An arginine sits on a helix at the binding site of L-dopachrome isomerase from Desulfovibrionaceae, offering both a positive charge and a long hydrocarbon stem. A nanobody (VHH) was set against this site and mutated step by step, with each variant compared to the incumbent, the best design so far. All structures here were computer models, and the effects on binding were predicted from them, not measured.

Target sequence: MPCIKIETNVSLDPAKAKALALKLAQDLAAPIGKPVDRILAVIEPGMALSYRGTSDPAAFVELKSIGLTADDCPALAVFIGEFLERELGVPASMGLIEFKPLDPGFTGVNKGTVAKPAN

Starting nanobody: EVQLVESGGGVVQPGGSLRLSCVASRIDFSGTDMAWYRQTPGNQRDWLATIDPDGKTFYADSVKGRFTVSRDNAKNTVYLQMNSLRPEDTALYYCRDMNYGYWGQGTLVTVSS

The two are predicted to dock like this:
């Protein structure tokens, strides 16, 4: 169950932000090895944000996933950096990424947890 | 301790086939997504295929149509059927528990004439 959130000071209209969230989930599926229907993607554009002492284009990215390990993170950082540059015009050096493993017992979906499904 | 043990690697000619197996122990296998990856020297592991507990599969574009992932929950085993093998498929092949990120030791596949 991957969850990715991009908070950025780049402005997007709501329709473009929605399309970008769909594209983010689609593009993440292969790098993370999980089907798109298990990916939650969030785009928060137009945020009040500074990084490296400026208000230049920047982003804070959180990628949380069940089974994520530190060894996965370098390749995912490349993917996220390229996505930021291509889709938002945010240099990879202006994107800060937090990676976090999710525990199946602490991840809730469909009125249950991944460790203890409702059925 | 969790163990994932791959087997079935070997030497095969281009156009040939191999079937890899991965036996899992001390995991909730029937509730776990299982995946296959491969690695060449000096490179990161590349994702190939995933199979969920219900048997739903998805594949990397590079292997779609040639490789098939399957599972036998009664035997705690995931399989990778590899057809139409090419020299570029030469790699160390790993299975992975996608719920906790555990890896097997790998099994070597060499495709050469």
């Amino acid at each position: 169950m991957p969850c990715i959130k991009i908070e950025t000071n780049v402005s997007l209209d709501p329709a473009k932000a929605k399309a970008l969230a769909l594209k983010l989930a689609q593009d993440l599926a292969a790098p993370i090895g999980k089907p798109v229907d298990r990916i939650l993607a969030v785009i928060e554009p137009g945020m009040a944000l500074s990084y490296r002492g400026t208000s230049d284009p920047a982003a804070f990215v959180e990628l949380k996933s069940i089974g994520l390990t530190a060894d996965d993170c370098p390749a995912l950082a490349v993917f996220i950096g390229e996505f930021l540059e291509r889709e938002l015009g945010v240099p990879a050096s202006m994107g800060l990424i937090e990676f976090k493993p999710l525990d199946p017992g602490f991840t809730g979906v469909n009125k249950g947890t991944v460790a203890k499904p409702a059925n | 301790e969790v163990q994932l043990v791959e087997s079935g690697g070997g030497v095969v000619q281009p156009g040939g086939s191999l079937r890899l197996s991965c036996v899992a122990s001390r995991i909730d296998f029937s509730g776990t997504d299982m995946a296959w990856y491969r690695q060449t020297p000096g490179n990161q592991r590349d994702w190939l295929a995933t199979i969920d507990p219900d048997g739903k599969t998805f594949y990397a574009d590079s292997v779609k149509g040639r490789f098939t992932v399957s599972r036998d929950n009664a035997k705690n085993t995931v399989y990778l059927q590899m057809n139409s093998l090419r020299p570029e498929d030469t790699a160390l092949y790993y299975c992975r528990d996608m719920n906790y990120g555990y890896w097997g030791q790998g099994t070597l596949v060499t495709v050469s004439s």

Numbering runs sequentially along each chain, not by an antibody scheme. The arginine was the target's R38, which began in salt bridges with the binder's D33 in CDR1 and D52 in CDR2. The binder's T50 and framework residue W47 met the target around G33, and framework Q44 rested on target A75. From CDR3, R96 paired with target D72 and hydrogen-bonded to the backbone of G67, while Y100 lay against target P104.

## F58G

F58G, in CDR2, was predicted to be severely damaging. The phenylalanine had rested against the target's P35, and with glycine there the binder could not be placed reliably. Removing the side chain probably cost a nonpolar contact and may also have loosened the backbone.

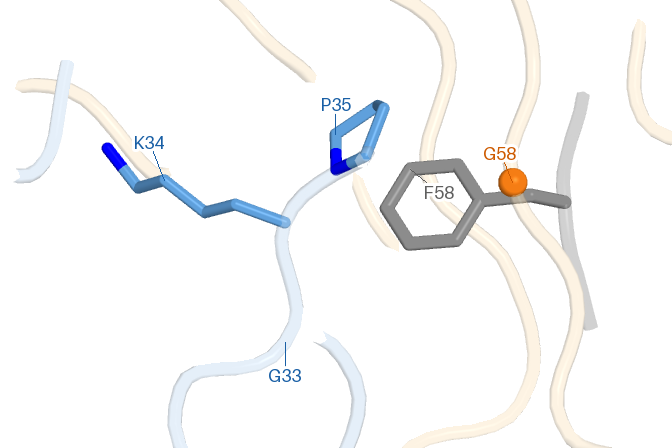
F58G near target G33, K34 and P35, with the old side chain in gray, the new one in orange and target residues in blue. Here and below, any dashes link polar atoms that lie close in one sampled model; only those that persist from model to model count as bonds in the text.

## K56N

K56N was predicted to be tolerated, though it did not displace the incumbent. The CDR2 lysine had formed a salt bridge with target D37, whereas asparagine made no consistent contact. The bridge apparently contributed little, as is common when water competes for both charges.

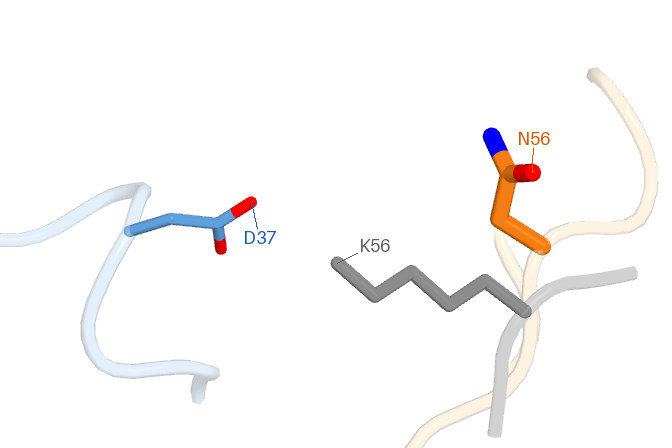
K56N beside target D37.

## F58Q and N99R

Combining F58Q with the CDR3 mutation N99R gave a much poorer predicted binder. F58 had touched target P35, and the backbone of N99 had hydrogen-bonded to that of target G67. The variant had no dependable pose, so either the polar glutamine or the long, charged arginine could have been responsible.

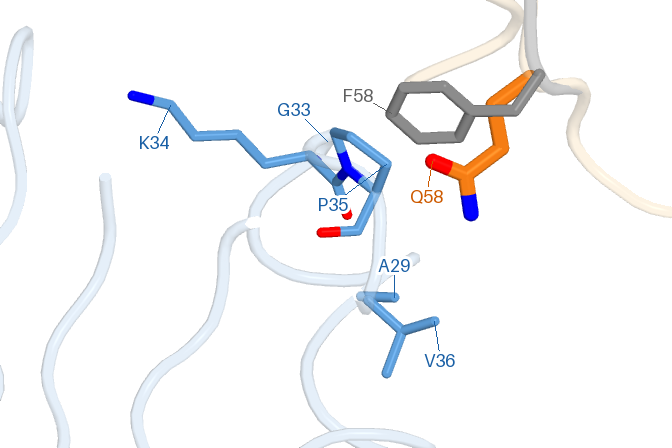
F58Q, laid onto the earlier design's pose, with target A29, G33, K34, P35 and V36.

## D52G and P53S

D52G and P53S together were predicted to diminish binding. Glycine only grazed target R38, where the aspartate had made a salt bridge, and neither residue at position 53 held a contact. The binder's D54 took up pairing with R38, and M98 gained a backbone hydrogen bond to target K34. Those gains may have been outweighed by a floppier CDR2, since both mutations free the backbone.

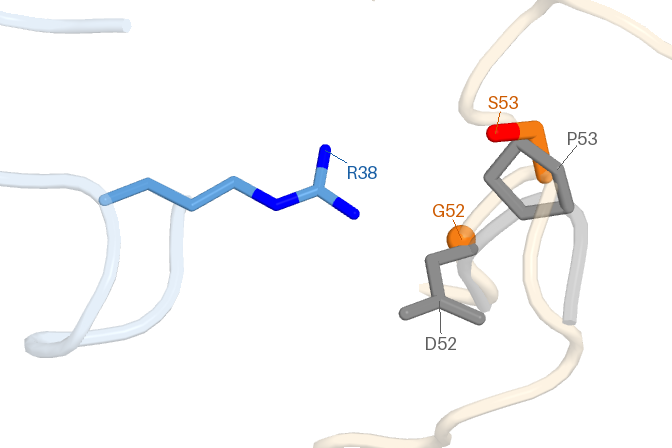
D52G and P53S near target R38.

## T50S and N99Q

A large predicted loss of binding followed T50S with N99Q. T50, in CDR2, had hydrogen-bonded to the target backbone at G33, and N99 to the backbone at G67. Serine keeps the hydroxyl and glutamine keeps the amide, yet no convincing complex emerged. Shape may have mattered at one or both positions.

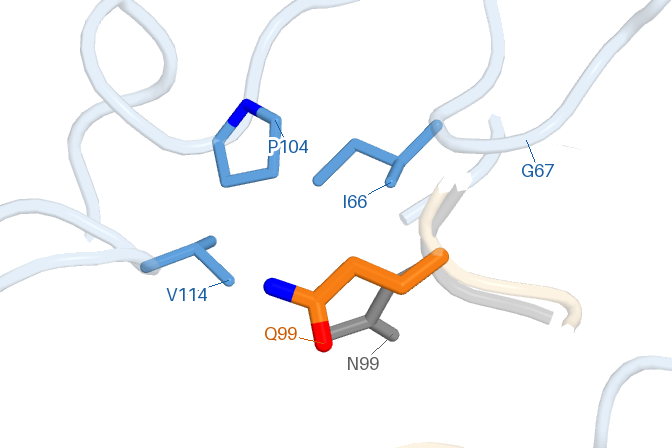
N99Q among target I66, G67, P104 and V114.

## G101S

G101S, in CDR3, was predicted to be advantageous and became the incumbent. Glycine had only brushed target G67 and T69, but serine hydrogen-bonded to the G67 backbone, and the binder's N99 settled against target P104. A small hydroxyl group seemed well suited to this loop, where the target's glycine leaves the backbone accessible.

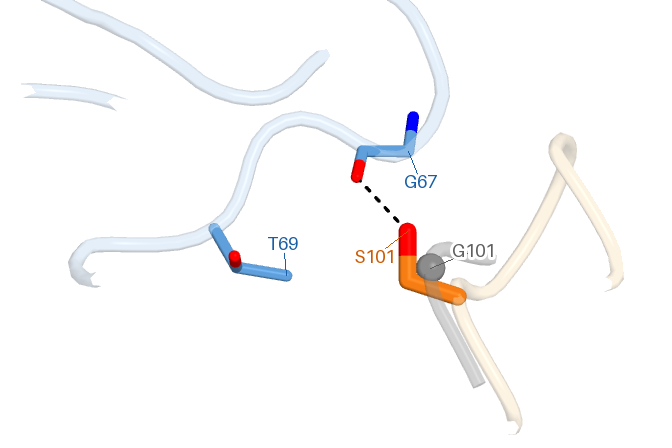
G101S next to target G67 and T69.

## F58L

F58L left predicted binding about level, and the incumbent stayed. In the current model, phenylalanine lay against target A29, K34 and P35, and leucine retained A29 and K34. Given the glycine result, the position seemed to need some hydrophobic bulk, but not necessarily a ring.

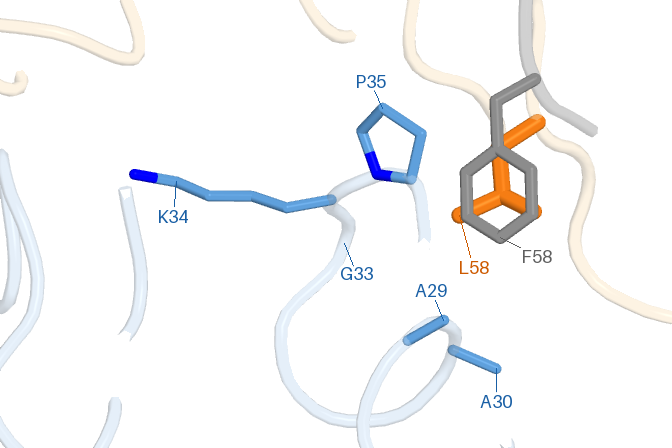
F58L with target A29, A30, G33, K34 and P35.

## K56R and M98L

The variant carrying K56R and M98L was a far poorer predicted binder. K56 had paired with target D37, and M98, in CDR3, had leaned on target K34. Both swaps look conservative, although leucine is branched and less pliable than methionine. Without a trustworthy pose, the contacts could not explain the loss.

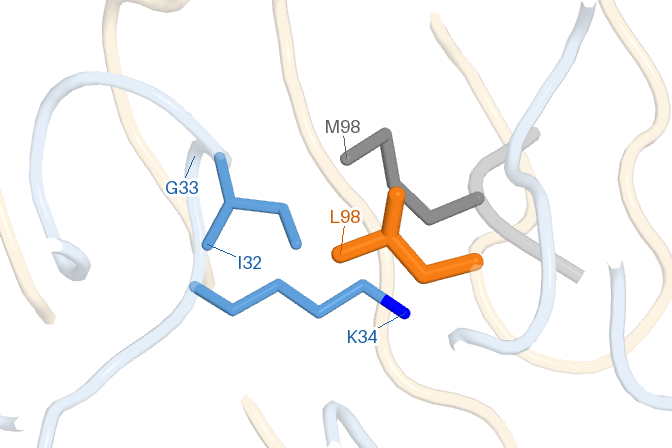
M98L near target I32, G33 and K34.

## D52V

D52V was predicted to be tolerated but was not carried forward. The salt bridge to target R38 gave way to glancing contact with P35 and R38, and the binder's N99 slipped off target P104. A negative charge was evidently dispensable here, perhaps because the binder's D33 could still pair with the arginine.

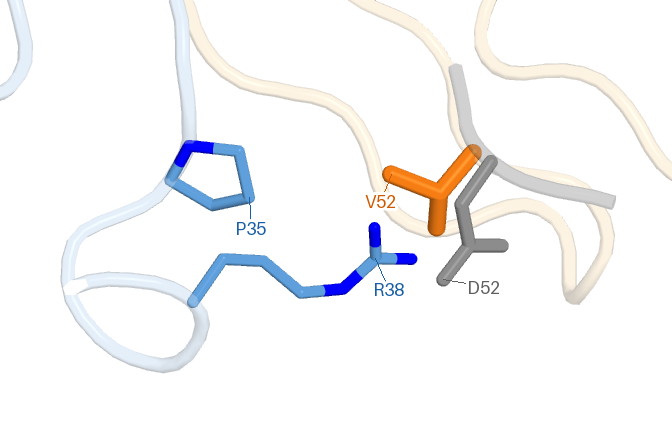
D52V beside target P35 and R38.

## F58Y

F58Y was predicted to be damaging. Tyrosine kept the contact with target P35 but lost those with A29 and K34. Its added hydroxyl may have shifted the ring on a surface that favored purely nonpolar groups.

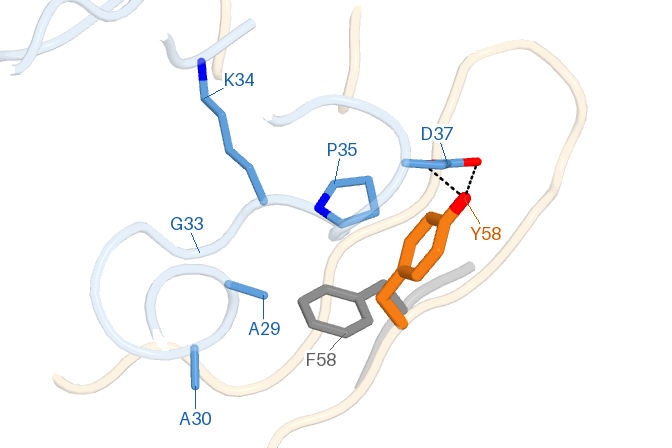
F58Y with target A29, A30, G33, K34, P35 and D37.

## G31L and D52V

G31L together with D52V was predicted to boost binding, and both entered the incumbent. In CDR1, leucine reached target P117, where glycine had made no lasting contact. V52 traded the salt bridge for packing against target R38, while the binder's N99 again left target P104. Since D52V alone had been neutral, the gain probably came from the new leucine–proline contact, possibly with help from the valine.

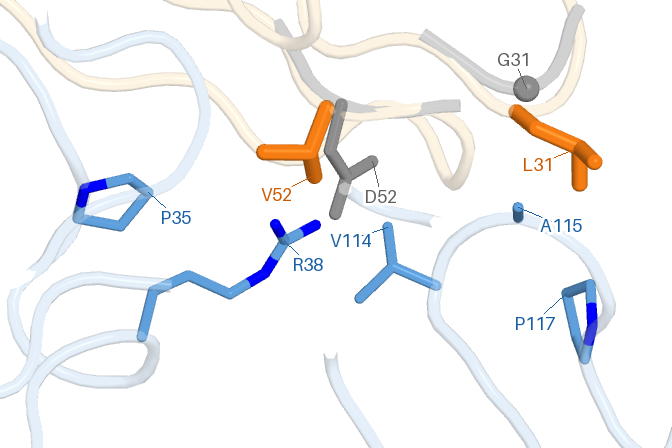
G31L and D52V with target P35, R38, V114, A115 and P117.

## P53R and S101V

Predicted binding fell sharply with P53R and S101V. P53 had skimmed target R38 and S101 had bonded to the G67 backbone, but the variant found no reliable pose. Arginine could have brought like charges together, and valine has no hydroxyl to offer. Their effects could not be separated.

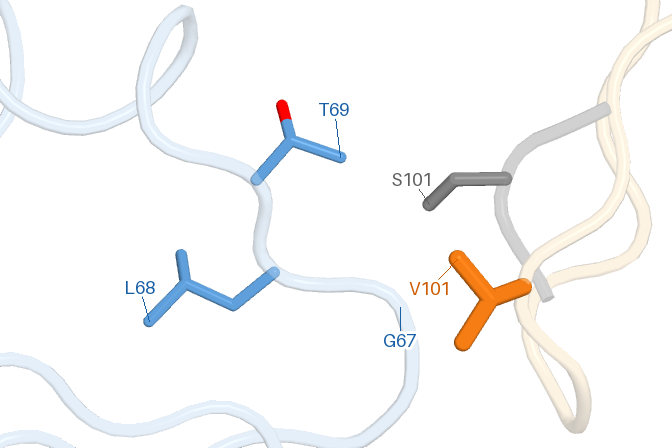
S101V beside target G67, L68 and T69.

## Y100F and S101G

Y100F with the reversion S101G was predicted to be highly damaging. Phenylalanine still lay on target P104, and the binder's M98 gained a backbone hydrogen bond to target K34, but position 101 lost its bond to G67. Undoing the serine probably accounted for some of the drop. The contacts showed no role for the missing tyrosine hydroxyl.

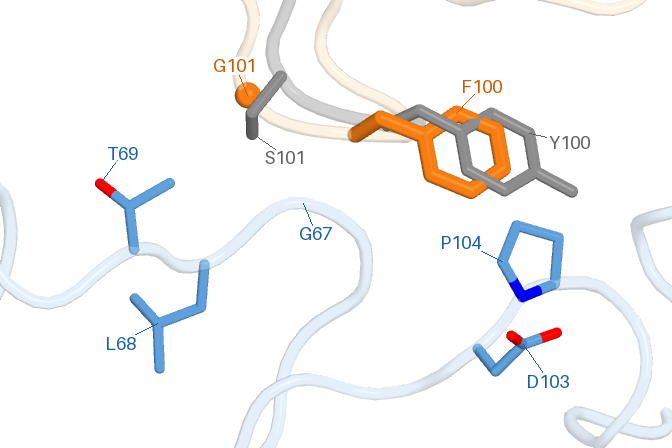
Y100F and S101G with target G67, L68, T69, D103 and P104.

## V52D and F58Y

Pairing V52D with F58Y produced a poorer predicted binder. Aspartate restored the salt bridge to target R38, and the binder's N99 returned to target P104, while tyrosine again held P35 and let go of A29 and K34. The result resembled F58Y alone, making the tyrosine the likelier cause.

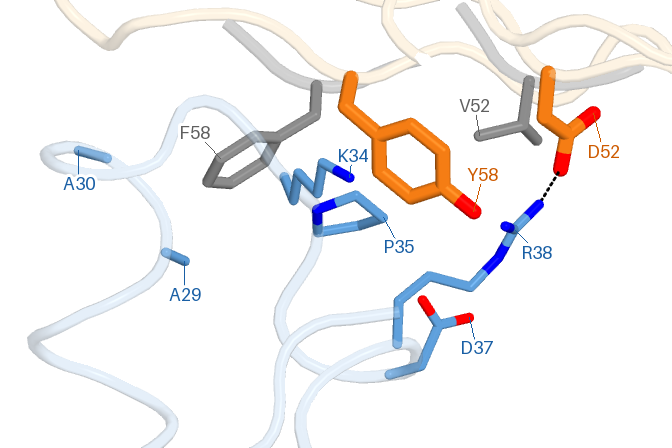
V52D and F58Y with target A29, A30, K34, P35, D37 and R38.

## K56R

By itself, K56R was predicted to be tolerated, and the incumbent was unchanged. Arginine preserved the salt bridge to target D37, though it came near the positive charge of target R38. This cast suspicion on M98L in the earlier pair, with the caveat that the incumbent had changed since then.

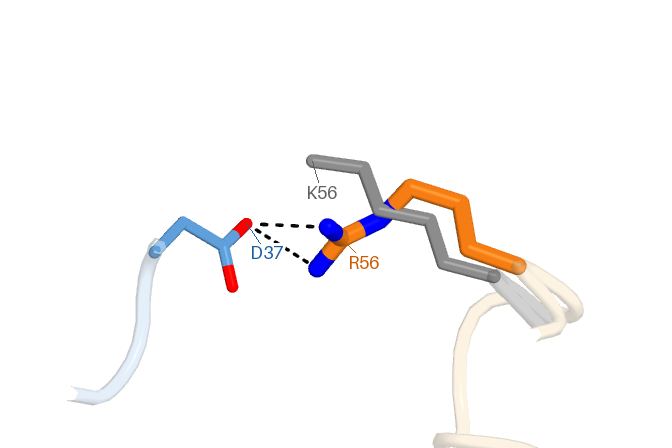
K56R beside target D37.

## K56N and F58L

K56N plus F58L made a better predicted binder, which became the incumbent. Asparagine gave up the salt bridge and only brushed target D37. Leucine covered target A29, G33 and K34, leaving P35, which the binder's V52 now packed against. Each mutation had been neutral alone in earlier designs without V52, so the benefit may have come from these CDR2 residues fitting together.

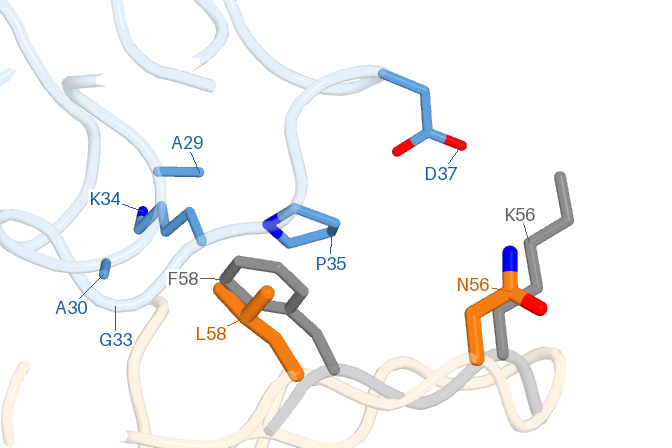
K56N and F58L with target A29, A30, G33, K34, P35 and D37.

## T50L and S101N

T50L and S101N were predicted to diminish binding greatly. The hydrogen bonds to the target backbone at G33 and G67 both vanished, and the binder shifted. L50 ended up grazing target I66 and N101 grazing R38, while the binder's D33 picked up a salt bridge with target K34. The small hydroxyl-bearing residues may have helped hold the original orientation.

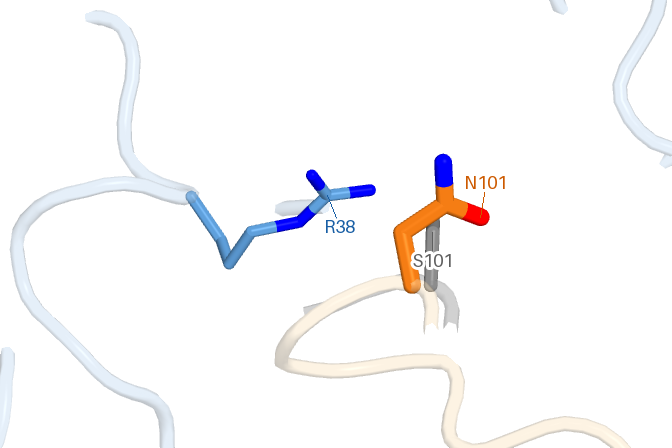
S101N near target R38, with the old binder laid onto the new pose.

## N99F and Y100F

N99F with Y100F was a markedly poorer predicted binder. N99 had made only light contact with target I66, G67, P104 and V114. F99 packed against I66, P104 and V114 and made a backbone hydrogen bond to G67, and F100 stayed on P104. These seemingly improved contacts did not explain the result. Both variants containing Y100F fared badly, but it was never tested alone.

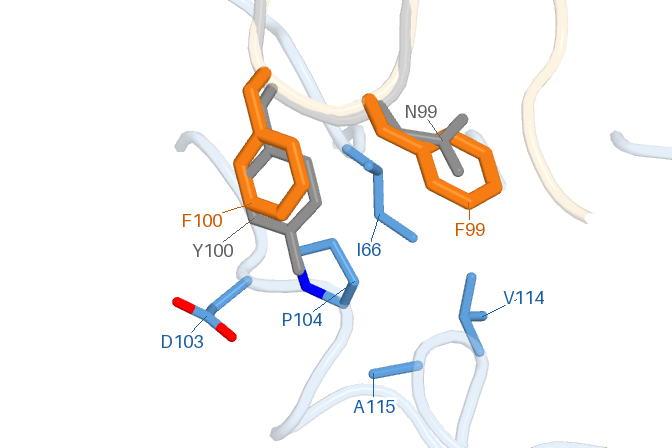
N99F and Y100F with target I66, D103, P104, V114 and A115.

## L58V

L58V was predicted to make little difference, so leucine stayed. Valine kept target K34 and exchanged A29 and G33 for P35, while the binder's N56 gained a hydrogen bond to target D37. The surface appeared to accept hydrophobic side chains of several shapes.

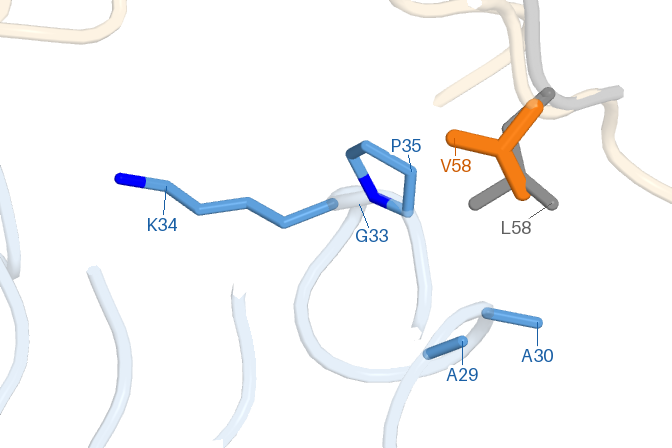
L58V with target A29, A30, G33, K34 and P35.

## What the predictions favor

The best design carried G31L, D52V, K56N, F58L and G101S. It was a far better predicted binder than the start, with a confidently modelled interface.

Final nanobody: EVQLVESGGGVVQPGGSLRLSCVASRIDFSLTDMAWYRQTPGNQRDWLATIVPDGNTLYADSVKGRFTVSRDNAKNTVYLQMNSLRPEDTALYYCRDMNYSYWGQGTLVTVSS

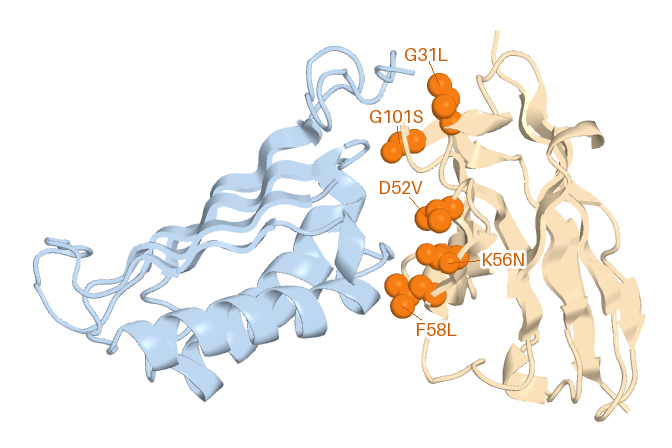
The final complex, with the target in pale blue, the binder in pale orange and side chains that differ from the start as orange spheres.

The predictions favored nonpolar coverage of the target from A29 to P35. The binder's W47 lay on A30 and G33, and position 58 accepted phenylalanine, leucine or valine, but not glycine or tyrosine. V52 packed against target P35 and R38, and L31 extended the interface to target P117.

They also favored small hydroxyl-bearing side chains at the target's backbone, with binder T50 bonding to G33 and S101 to G67. Binder R96 bonded to G67 as well and paired with target D72, binder D33 paired with target R38, and Y100 covered target P104. W47, D33 and R96 were never mutated, so their importance rested on modelled contacts alone. The salt bridges from binder positions 52 and 56 were expendable.

Beyond glycine or tyrosine at 58, the predictions argued against giving up S101. They also suggested caution in changing the binder's T50, P53, M98, N99 or Y100: every such variant lost ground, although each carried a second mutation that could have shared the blame.